# Fitting a nanobody to the phosphocarrier protein HPr

How can a binder cover a patch of greasy side chains while satisfying the polar groups around it? That is the problem posed by this site on HPr, a phosphocarrier protein from Bacillota, where helices bearing isoleucine, methionine, valine and alanine lie among serines and lysines. The binder is a nanobody of 126 residues.

Target sequence: MKSRTYTIQNSIGLHARPAALFVKQATEFDAKIKVLKDSKEADAKSIISIMALGAKKGTDIMITADGPDDEKAIDALIKLLDSFTD

Starting nanobody: QVQLVESGGGLVQAGGSLRLSCAASGNISGKYLVGWYRQTPGSQRELVATILFDPSGRAGNTNYVDSVKGRFTISGDNAKNTVYLQMSSLKPEDTAVYYCNLLKEGPKPYEVDDYWGQGTQVTVSS

Predicted structure:
């Protein structure tokens, strides 16, 4: 099980197209992946759960991955989050 | 396929309260997110509040825009497929058409189906 914190940097956060891209990438990994915000938890493989977090610019999140590809999953998701530059 | 009907709007004095209702009907399955948005003429719709429902219909995470925190409460009644927005301490700047929105998971977990109601007018007089 691996985890990493991240501060959301894009203006609309994990909504609309960024949320869809994030969830699509998460589904490529076998690990169970969760995103935590303010004691709220979302399944990273469900776009509805991700959007329901309300994670916006400046929000601190923690990504957890539990499975054989946990490090790869976290590294890929962090790289994707860094690519959101609007 | 999913229909949303808002009700409960009207004219109210500043400092007053209203409760908006959003009744959902049709094929609703899986996780879904219900939200209230509002719009004034010449502006884009802005998010007000959201509430998450799990596949069993239980209410989960809620979120609010900063301008309504402490004054508005979103809640759901899964027995009636209805979501409420309790608005209190209303201000003239809350005057808008309020829309109910429902997002449900599409065929893939990264897709959404998006539904809107027709809106209900809220007018707050000074």
């Amino acid at each position: 099980m691996k985890s990493r914190t991240y501060t959301i940097q894009n203006s609309i956060g994990l909504h609309a197209r960024p949320a869809a891209l994030f969830v699509k990438q998460a589904t490529e990994f076998d690990a169970k992946i969760k995103v935590l915000k303010d004691s709220k938890e979302a399944d990273a493989k469900s776009i509805i759960s991700i959007m329901a977090l309300g994670a916006k610019k400046g929000t601190d999140i923690m990504i957890t991955a539990d499975g054989p590809d946990d490090e790869k999953a976290i590294d890929a998701l962090i790289k994707l989050l860094d690519s959101f530059t609007d | 396929q999913v229909q949303l009907v808002e009700s409960g709007g009207g004219l109210v004095q500043a400092g007053g309260s209203l409760r908006l209702s959003c009744a959902a009907s049709g094929n609703i399955s899986g996780k879904y997110l219900v939200g209230w948005y509002r719009q004034t003429p010449g502006s884009q719709r802005e998010l007000v509040a959201t509430i998450l429902f799990d596949p069993s219909g239980r209410a989960g995470n809620t979120n609010y825009v900063d301008s309504v925190k402490g004054r508005f409460t979103i809640s759901g009644d899964n027995a009636k497929n209805t979501v409420y927005l309790q608005m209190s301490s209303l201000k003239p700047e809350d005057t808008a058409v309020y829309y109910c929105n429902l997002l449900k998971e599409g065929p893939k977990p990264y897709e959404v189906d998006d539904y809107w109601g027709q809106g209900t007018q809220v007018t707050v007089s000074s």

All structures and outcomes here are computed, with the effect of each replacement inferred from how a prediction model rates the interface. Each round alters the best design so far, called the parent. Residues are numbered sequentially along each chain, without an antibody numbering scheme. Target residues are marked as HPr's, and all others belong to the nanobody, whose binding loops are CDR1, CDR2 and CDR3.

## Round 1

Problem: L33 in CDR1 rests on HPr's M51 and A52, and L103 in CDR3 also meets that methionine. What does L33T+L103I do?

Solution: The calculation strongly disfavors it, and the starting design remains the parent. No reliable pose emerges. Both new side chains branch next to the backbone and may fit the methionine less well than leucine.

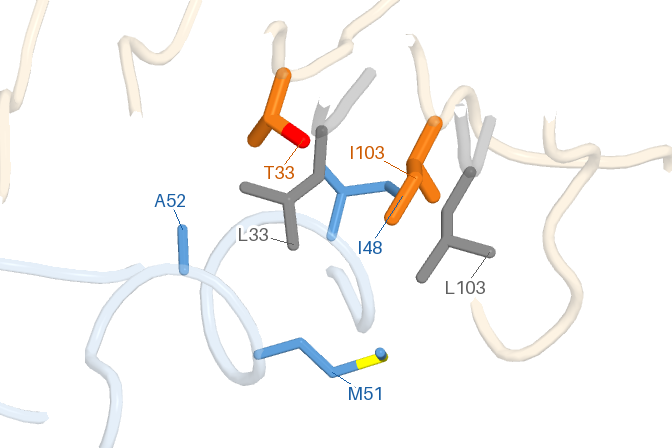
L33T+L103I beside HPr's I48, M51 and A52, with old side chains gray, new ones orange and target residues blue. Throughout, dashed lines are the polar contacts of just the one model drawn; the text counts only contacts that most of the models share.

## Round 2

Problem: In CDR3, Y110 lies against HPr's A20, V23 and K24, while V112 touches HPr's I47. How does Y110K+V112I fare?

Solution: Computed binding goes down sharply, and the model cannot place the nanobody with confidence. Lysine removes a broad ring and brings positive charge toward HPr's K24, a plausible cause, though the larger I112 may contribute.

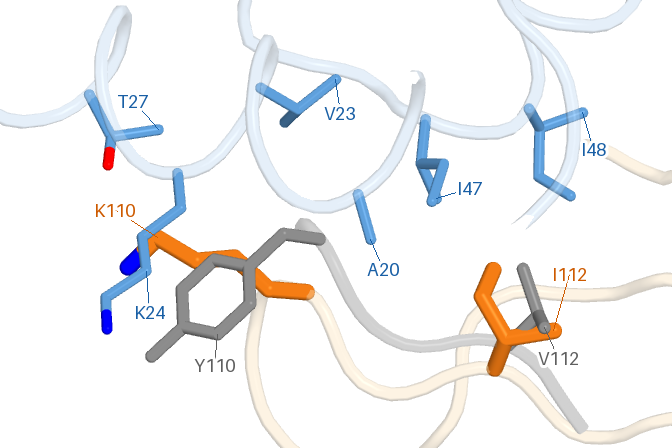
Y110K+V112I near HPr's A20, V23, K24 and I47.

## Round 3

Problem: P109 in CDR3 forms a backbone-to-backbone hydrogen bond with HPr's I47, and Y110 covers HPr's A20, V23 and K24. What follows from P109Q+Y110L?

Solution: The modelled interface deteriorates. Q109 loses the bond and only grazes HPr's T27. L110 keeps HPr's V23 and K24 but misses A20, while V112 gains contact with HPr's I48. A looser loop and a smaller packing surface could each be responsible.

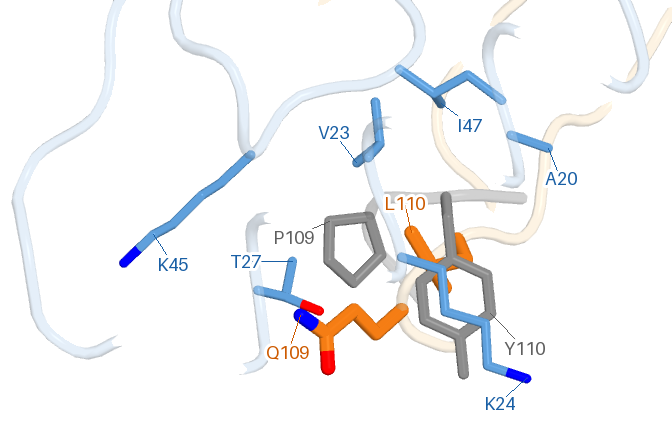
P109Q+Y110L with HPr's A20, V23, K24, T27 and I47.

## Round 4

Problem: In CDR1, K31 touches HPr's I48 and hydrogen-bonds to its S49, while L33 rests on its M51 and A52. What is the effect of K31R+L33R?

Solution: The pair is disfavored by the calculation. R31 hydrogen-bonds to HPr's S46 and lies against its S46, I48 and S49. R33 merely brushes HPr's I48 and M51, and L103 loses its packing on that methionine. Charge at this nonpolar patch is the likelier cost.

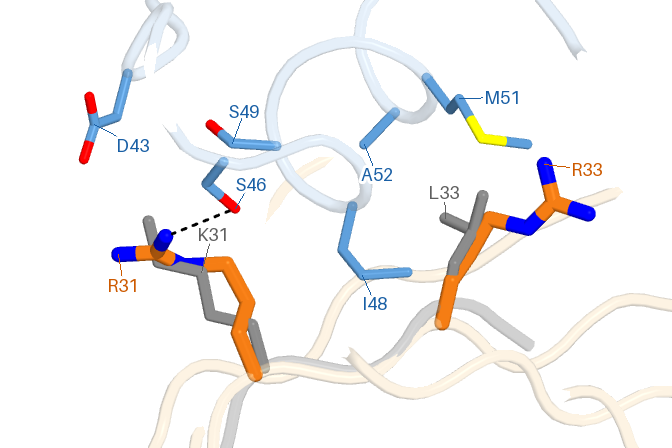
K31R+L33R alongside HPr's S46, I48, S49, M51 and A52.

## Round 5

Problem: K31 contacts HPr's I48 and S49, and Y110 contacts HPr's A20, V23 and K24. What happens with K31E+Y110W?

Solution: Computed binding goes up, and this design becomes the parent. E31 hydrogen-bonds to HPr's S46 and lies against its I48 and S49, although E105 slips from that isoleucine. W110 keeps tyrosine's partners and adds HPr's T27. A carboxylate is a good acceptor for a serine hydroxyl, and the larger ring covers more helix, so either replacement could supply the gain.

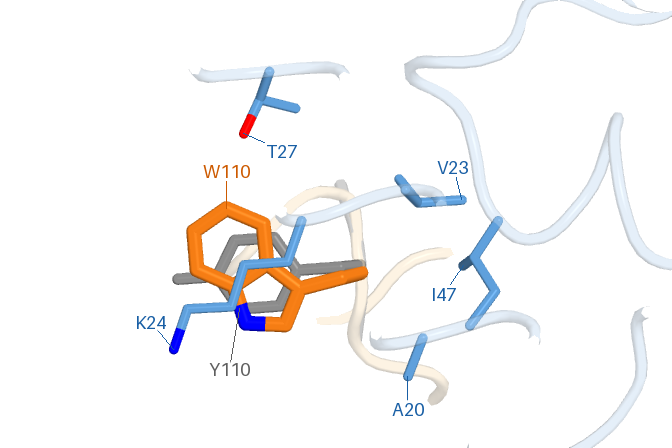
Y110W against HPr's A20, V23, K24 and T27.

## Round 6

Problem: L33 and L103 both meet HPr's M51, with L33 also on HPr's A52. How does the model respond to L33Y+L103Q?

Solution: The modelled interface deteriorates badly. Y33 retains HPr's M51 but loses its A52, and Q103 only skims HPr's I48 and M51. A bulky ring and a polar amide probably make a poorer cover for this patch.

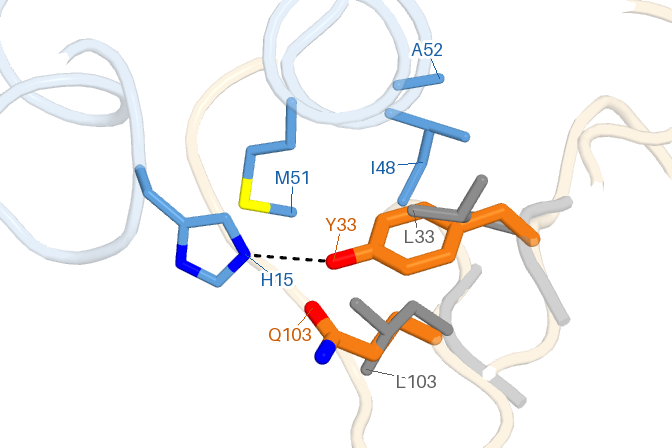
L33Y+L103Q near HPr's I48, M51 and A52.

## Round 7

Problem: L52 in CDR2 touches HPr's A52, and P109 bonds through its backbone to HPr's I47. Where does L52M+P109L lead?

Solution: It leads to a steep fall in computed binding. M52 adds HPr's S49, and L109 keeps the backbone bond while reaching HPr's T27. However, E31 loses its packing on that serine and W110 on that threonine. The new side chains may be displacing their neighbors.

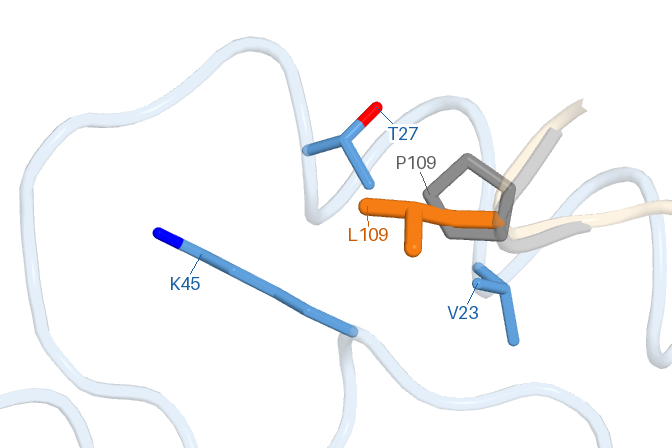
P109L with HPr's V23, T27 and K45.

## Round 8

Problem: L103 sits on HPr's M51, and P109 makes the backbone bond to HPr's I47. What comes of L103F+P109D?

Solution: This variant is heavily disfavored by the calculation. Both contacts survive, and W110 loses HPr's T27, which hardly explains so large a drop. Proline's rigidity or leucine's shape may matter in ways the contacts do not show.

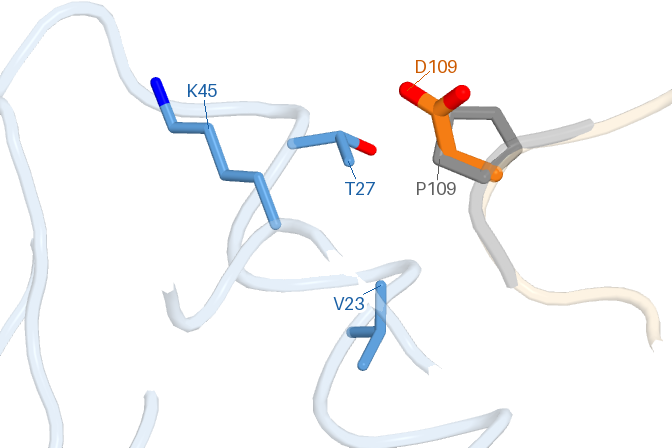
P109D beside HPr's V23, T27 and K45.

## Round 9

Problem: E31 hydrogen-bonds to HPr's S46 and lies against its I48 and S49, while E105 in CDR3 just grazes that isoleucine. What does E31L+E105I do?

Solution: Computed binding drops greatly, with no dependable pose. Neither new side chain can hydrogen-bond, so the target's serines may be left without suitable partners.

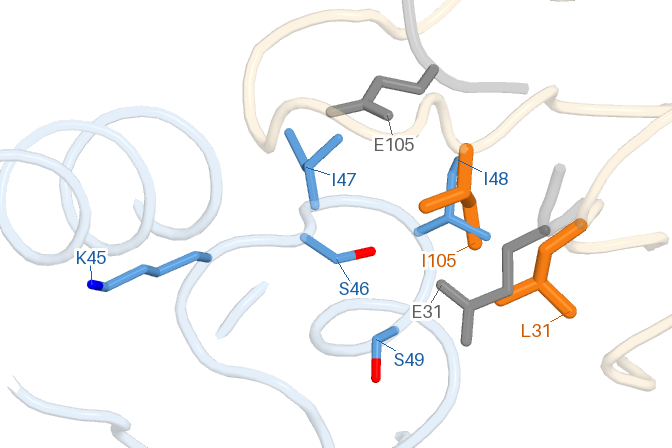
E31L+E105I laid onto the parent's pose, near HPr's S46, I48 and S49.

## Round 10

Problem: E105 has marginal contact with HPr's I48, and W110 spans HPr's A20, V23, K24 and T27. How does E105D+W110G compare with the parent?

Solution: The calculation disfavors it by a wide margin and settles on no convincing pose. Glycine removes the whole ring and makes the loop more flexible, which probably matters more than shortening the acid.

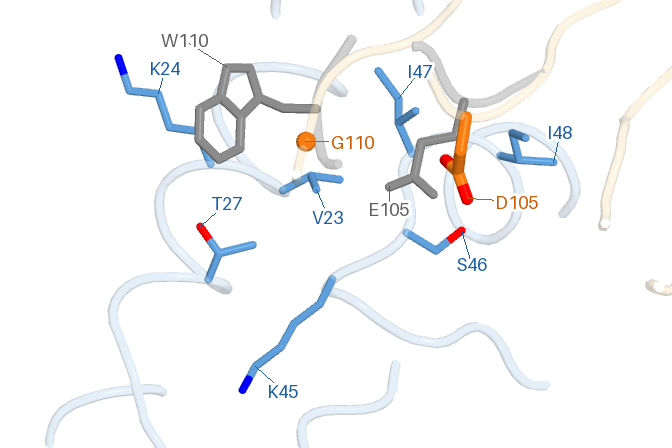
E105D+W110G with HPr's V23, K24, T27 and I48.

## Round 11

Problem: L103 contacts HPr's M51, and W110 lies along the HPr helix from A20 to T27. What is predicted for L103I+W110R?

Solution: The modelled interface deteriorates severely, leaving the pose uncertain. As in round 2, a positive side chain replaces the ring next to HPr's K24. Yet L103I also appeared in round 1, so either replacement could be the cause.

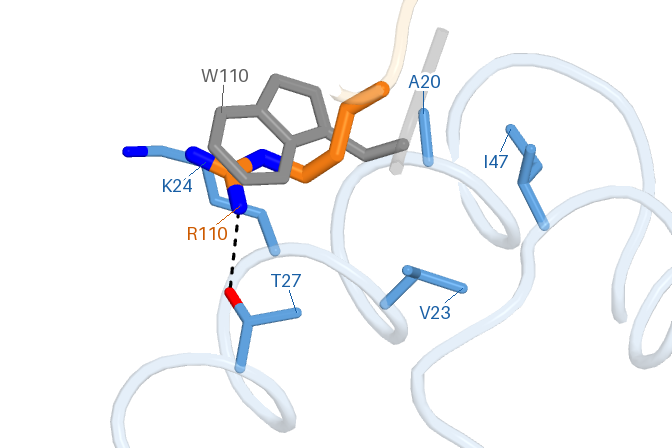
W110R near HPr's A20, V23, K24 and T27.

## Round 12

Problem: L33 covers HPr's M51 and A52, and L103 shares the methionine. What results from L33Y+L103Y?

Solution: Computed binding goes far down. Both tyrosines keep these partners, and Y33 adds HPr's I48. Elsewhere, D66 loses its salt bridge to HPr's K56, and V112 leaves HPr's I47. The rings may force the nanobody to shift, trading distant contacts for local ones.

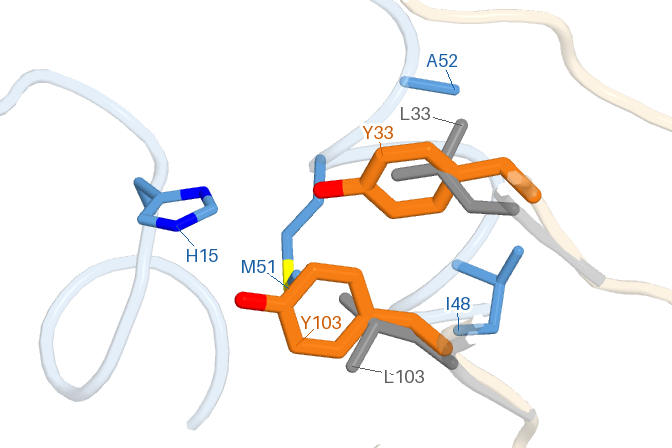
L33Y+L103Y among HPr's I48, M51 and A52.

## Round 13

Problem: L33 again starts on HPr's M51 and A52, and L103 on its M51. How is L33I+L103V received?

Solution: It is disfavored by the calculation, though less than the other pairs tried at these positions. I33 keeps leucine's partners and adds HPr's I48, but the shorter V103 scarcely reaches HPr's I48 and M51. E31 loses its contacts with HPr's S46 and S49, and K69 comes near the like charge of HPr's K56. Even modest changes of shape appear to unsettle the fit.

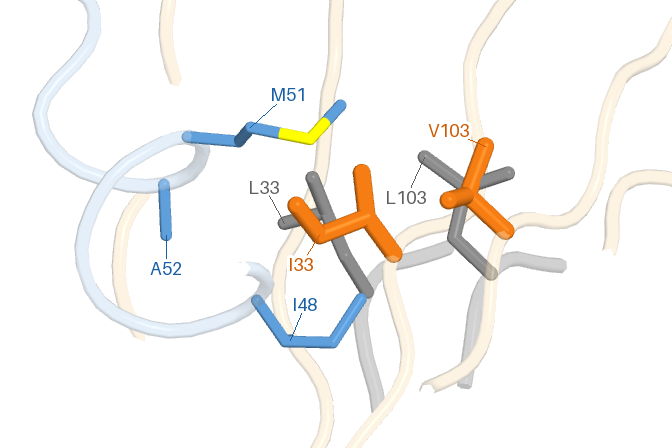
L33I+L103V next to HPr's I48, M51 and A52.

## Round 14

Problem: L33 and L52 both touch HPr's A52, and L33 also meets its M51. What is the outcome of L33W+L52N?

Solution: The modelled interface deteriorates greatly. W33 extends to HPr's H15 and I48 while keeping leucine's partners. N52 stays on HPr's A52, joined by N61, but E31 comes off HPr's S49. The added contacts may conceal crowding by tryptophan or a penalty for burying an amide.

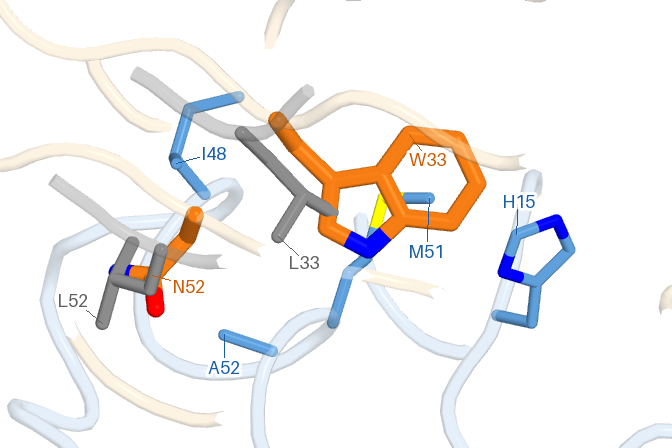
L33W+L52N with HPr's H15, I48, M51 and A52.

## Round 15

Problem: With L33 on HPr's M51 and A52, and L52 on the same alanine, what does L33F+L52F bring?

Solution: It brings a large loss of computed binding. F33 keeps only HPr's A52, while F52 touches HPr's I48 and A52. In the framework, T62 loses its backbone hydrogen bond to HPr's K40, N63 its bond to the backbone of HPr's A52, and D66 its salt bridge to HPr's K56. The rings may prop this polar edge away from the target.

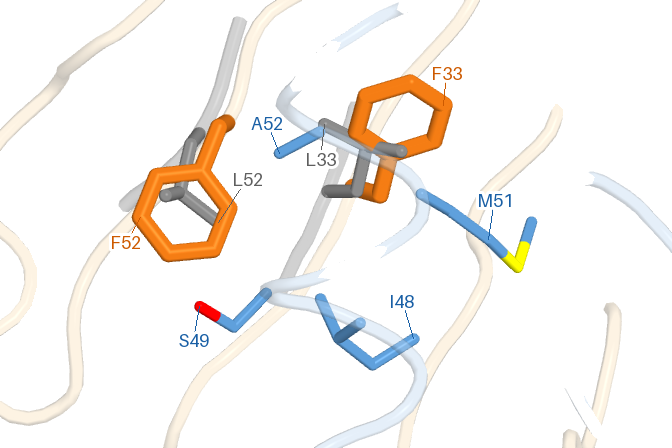
L33F+L52F beside HPr's I48, M51 and A52.

## Round 16

Problem: In CDR3, K104 only brushes HPr's I48, and D114 has no lasting contact with the target. What does K104L+D114E do?

Solution: The modelled interface improves, making this the new parent. L104 still only brushes HPr's I48, and E114 makes no consistent contact, so the contacts do not explain the gain. An effect on loop shape or overall charge is possible.

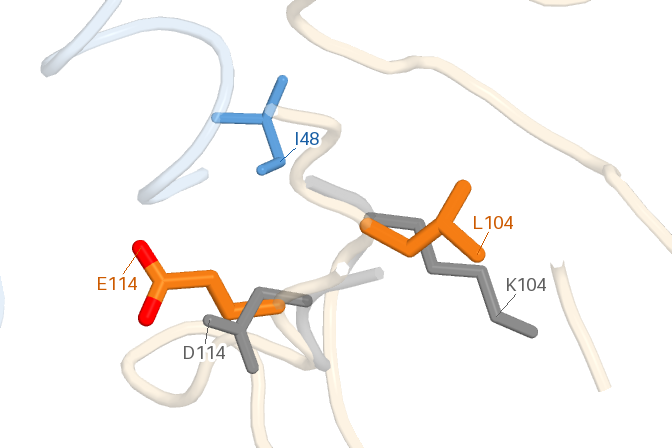
K104L+D114E with HPr's I48.

## Round 17

Problem: Y32 in CDR1 grazes HPr's I48, and P55 in CDR2 makes no consistent target contact. How does Y32R+P55K fare?

Solution: Computed binding is essentially unchanged, and the parent is kept. R32 grazes the same isoleucine, and K55 finds no stable partner. Both positions seem peripheral enough to accept a charge.

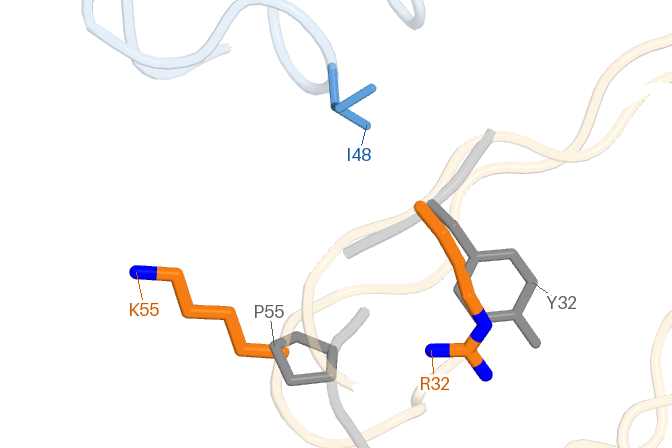
Y32R+P55K with HPr's I48.

## Round 18

Problem: P109 now touches HPr's T27 as well as bonding to the backbone of its I47, and W110 covers its A20, V23, K24 and T27. What follows from P109Y+W110Y?

Solution: The calculation strongly disfavors the pair. Y109 lies on HPr's V23 and T27 but loses the backbone bond, and Y110 retains only HPr's K24. Since Y110 covered more helix in the starting design, the new ring at 109 probably takes its space.

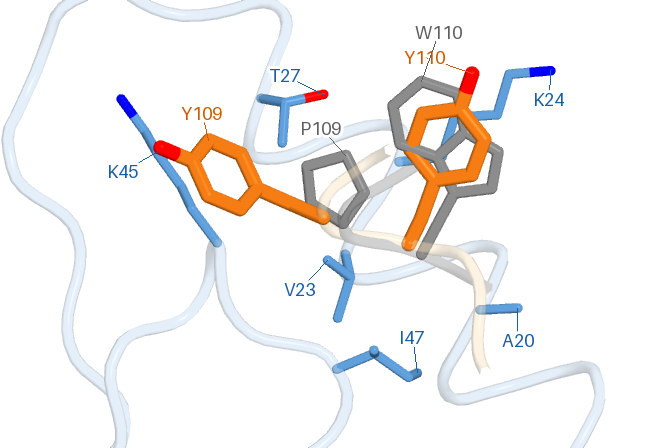
P109Y+W110Y near HPr's A20, V23, K24, T27 and I47.

## Round 19

Problem: Y32 lightly touches HPr's I48, and R58 in CDR2 has no persistent target contact. What is the effect of Y32R+R58N?

Solution: The modelled interface holds about level, so the parent stands. R32 keeps the light contact and N58 gains no regular partner, suggesting that neither position contributes much directly.

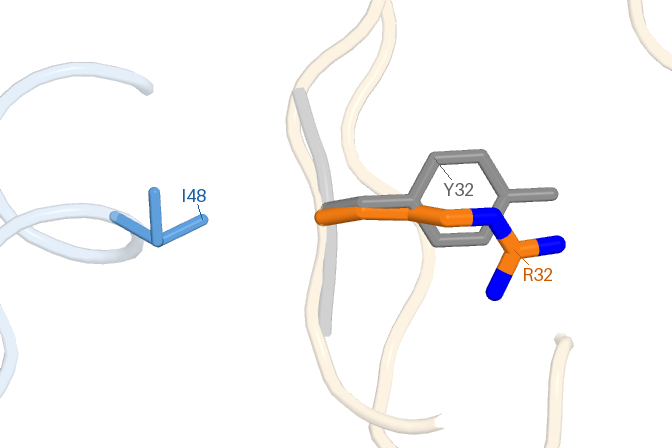
Y32R with HPr's I48.

## What HPr asks of a binder

The best design comes from round 16 and carries K31E+K104L+Y110W+D114E. The calculation favors it greatly over the start and predicts its interface with confidence.

Final nanobody: QVQLVESGGGLVQAGGSLRLSCAASGNISGEYLVGWYRQTPGSQRELVATILFDPSGRAGNTNYVDSVKGRFTISGDNAKNTVYLQMSSLKPEDTAVYYCNLLLEGPKPWEVDEYWGQGTQVTVSS

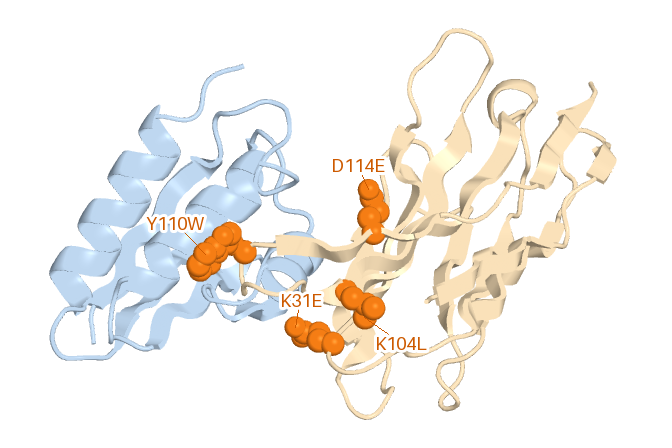
The final complex, with HPr pale blue, the nanobody pale orange and side chains that differ from the start shown as orange spheres.

Because replacements came in pairs, preferences at single positions remain inferences. The predictions favor leucines at 33, 52 and 103 over HPr's M51 and A52, with V112 against its I47. They favor a broad aromatic side chain at 110, with tryptophan in the best design covering HPr's A20, V23, K24 and T27. Beside it, proline at 109 may shape the loop for the backbone bond to HPr's I47.

Around this core, the predictions favor polar partners. E31 hydrogen-bonds to HPr's S46. In the framework, N61 and T62 meet HPr's K40, N63 bonds to its K37 and K40 and the backbone of its A52 and L53, and D66 pairs with its K56. L104 and E114 are favored together for unclear reasons, while positions 32, 55 and 58 tolerate the changes tried.

The predictions argue against bulky rings, polar groups or branching next to the backbone in the leucine cluster, against replacing P109, and against a small or positive residue at 110. They also disfavor making 31 and 105 both nonpolar. At this site, extra local contact often comes with a loss elsewhere, so the calculation favors designs that keep the nonpolar core and its polar border seated together.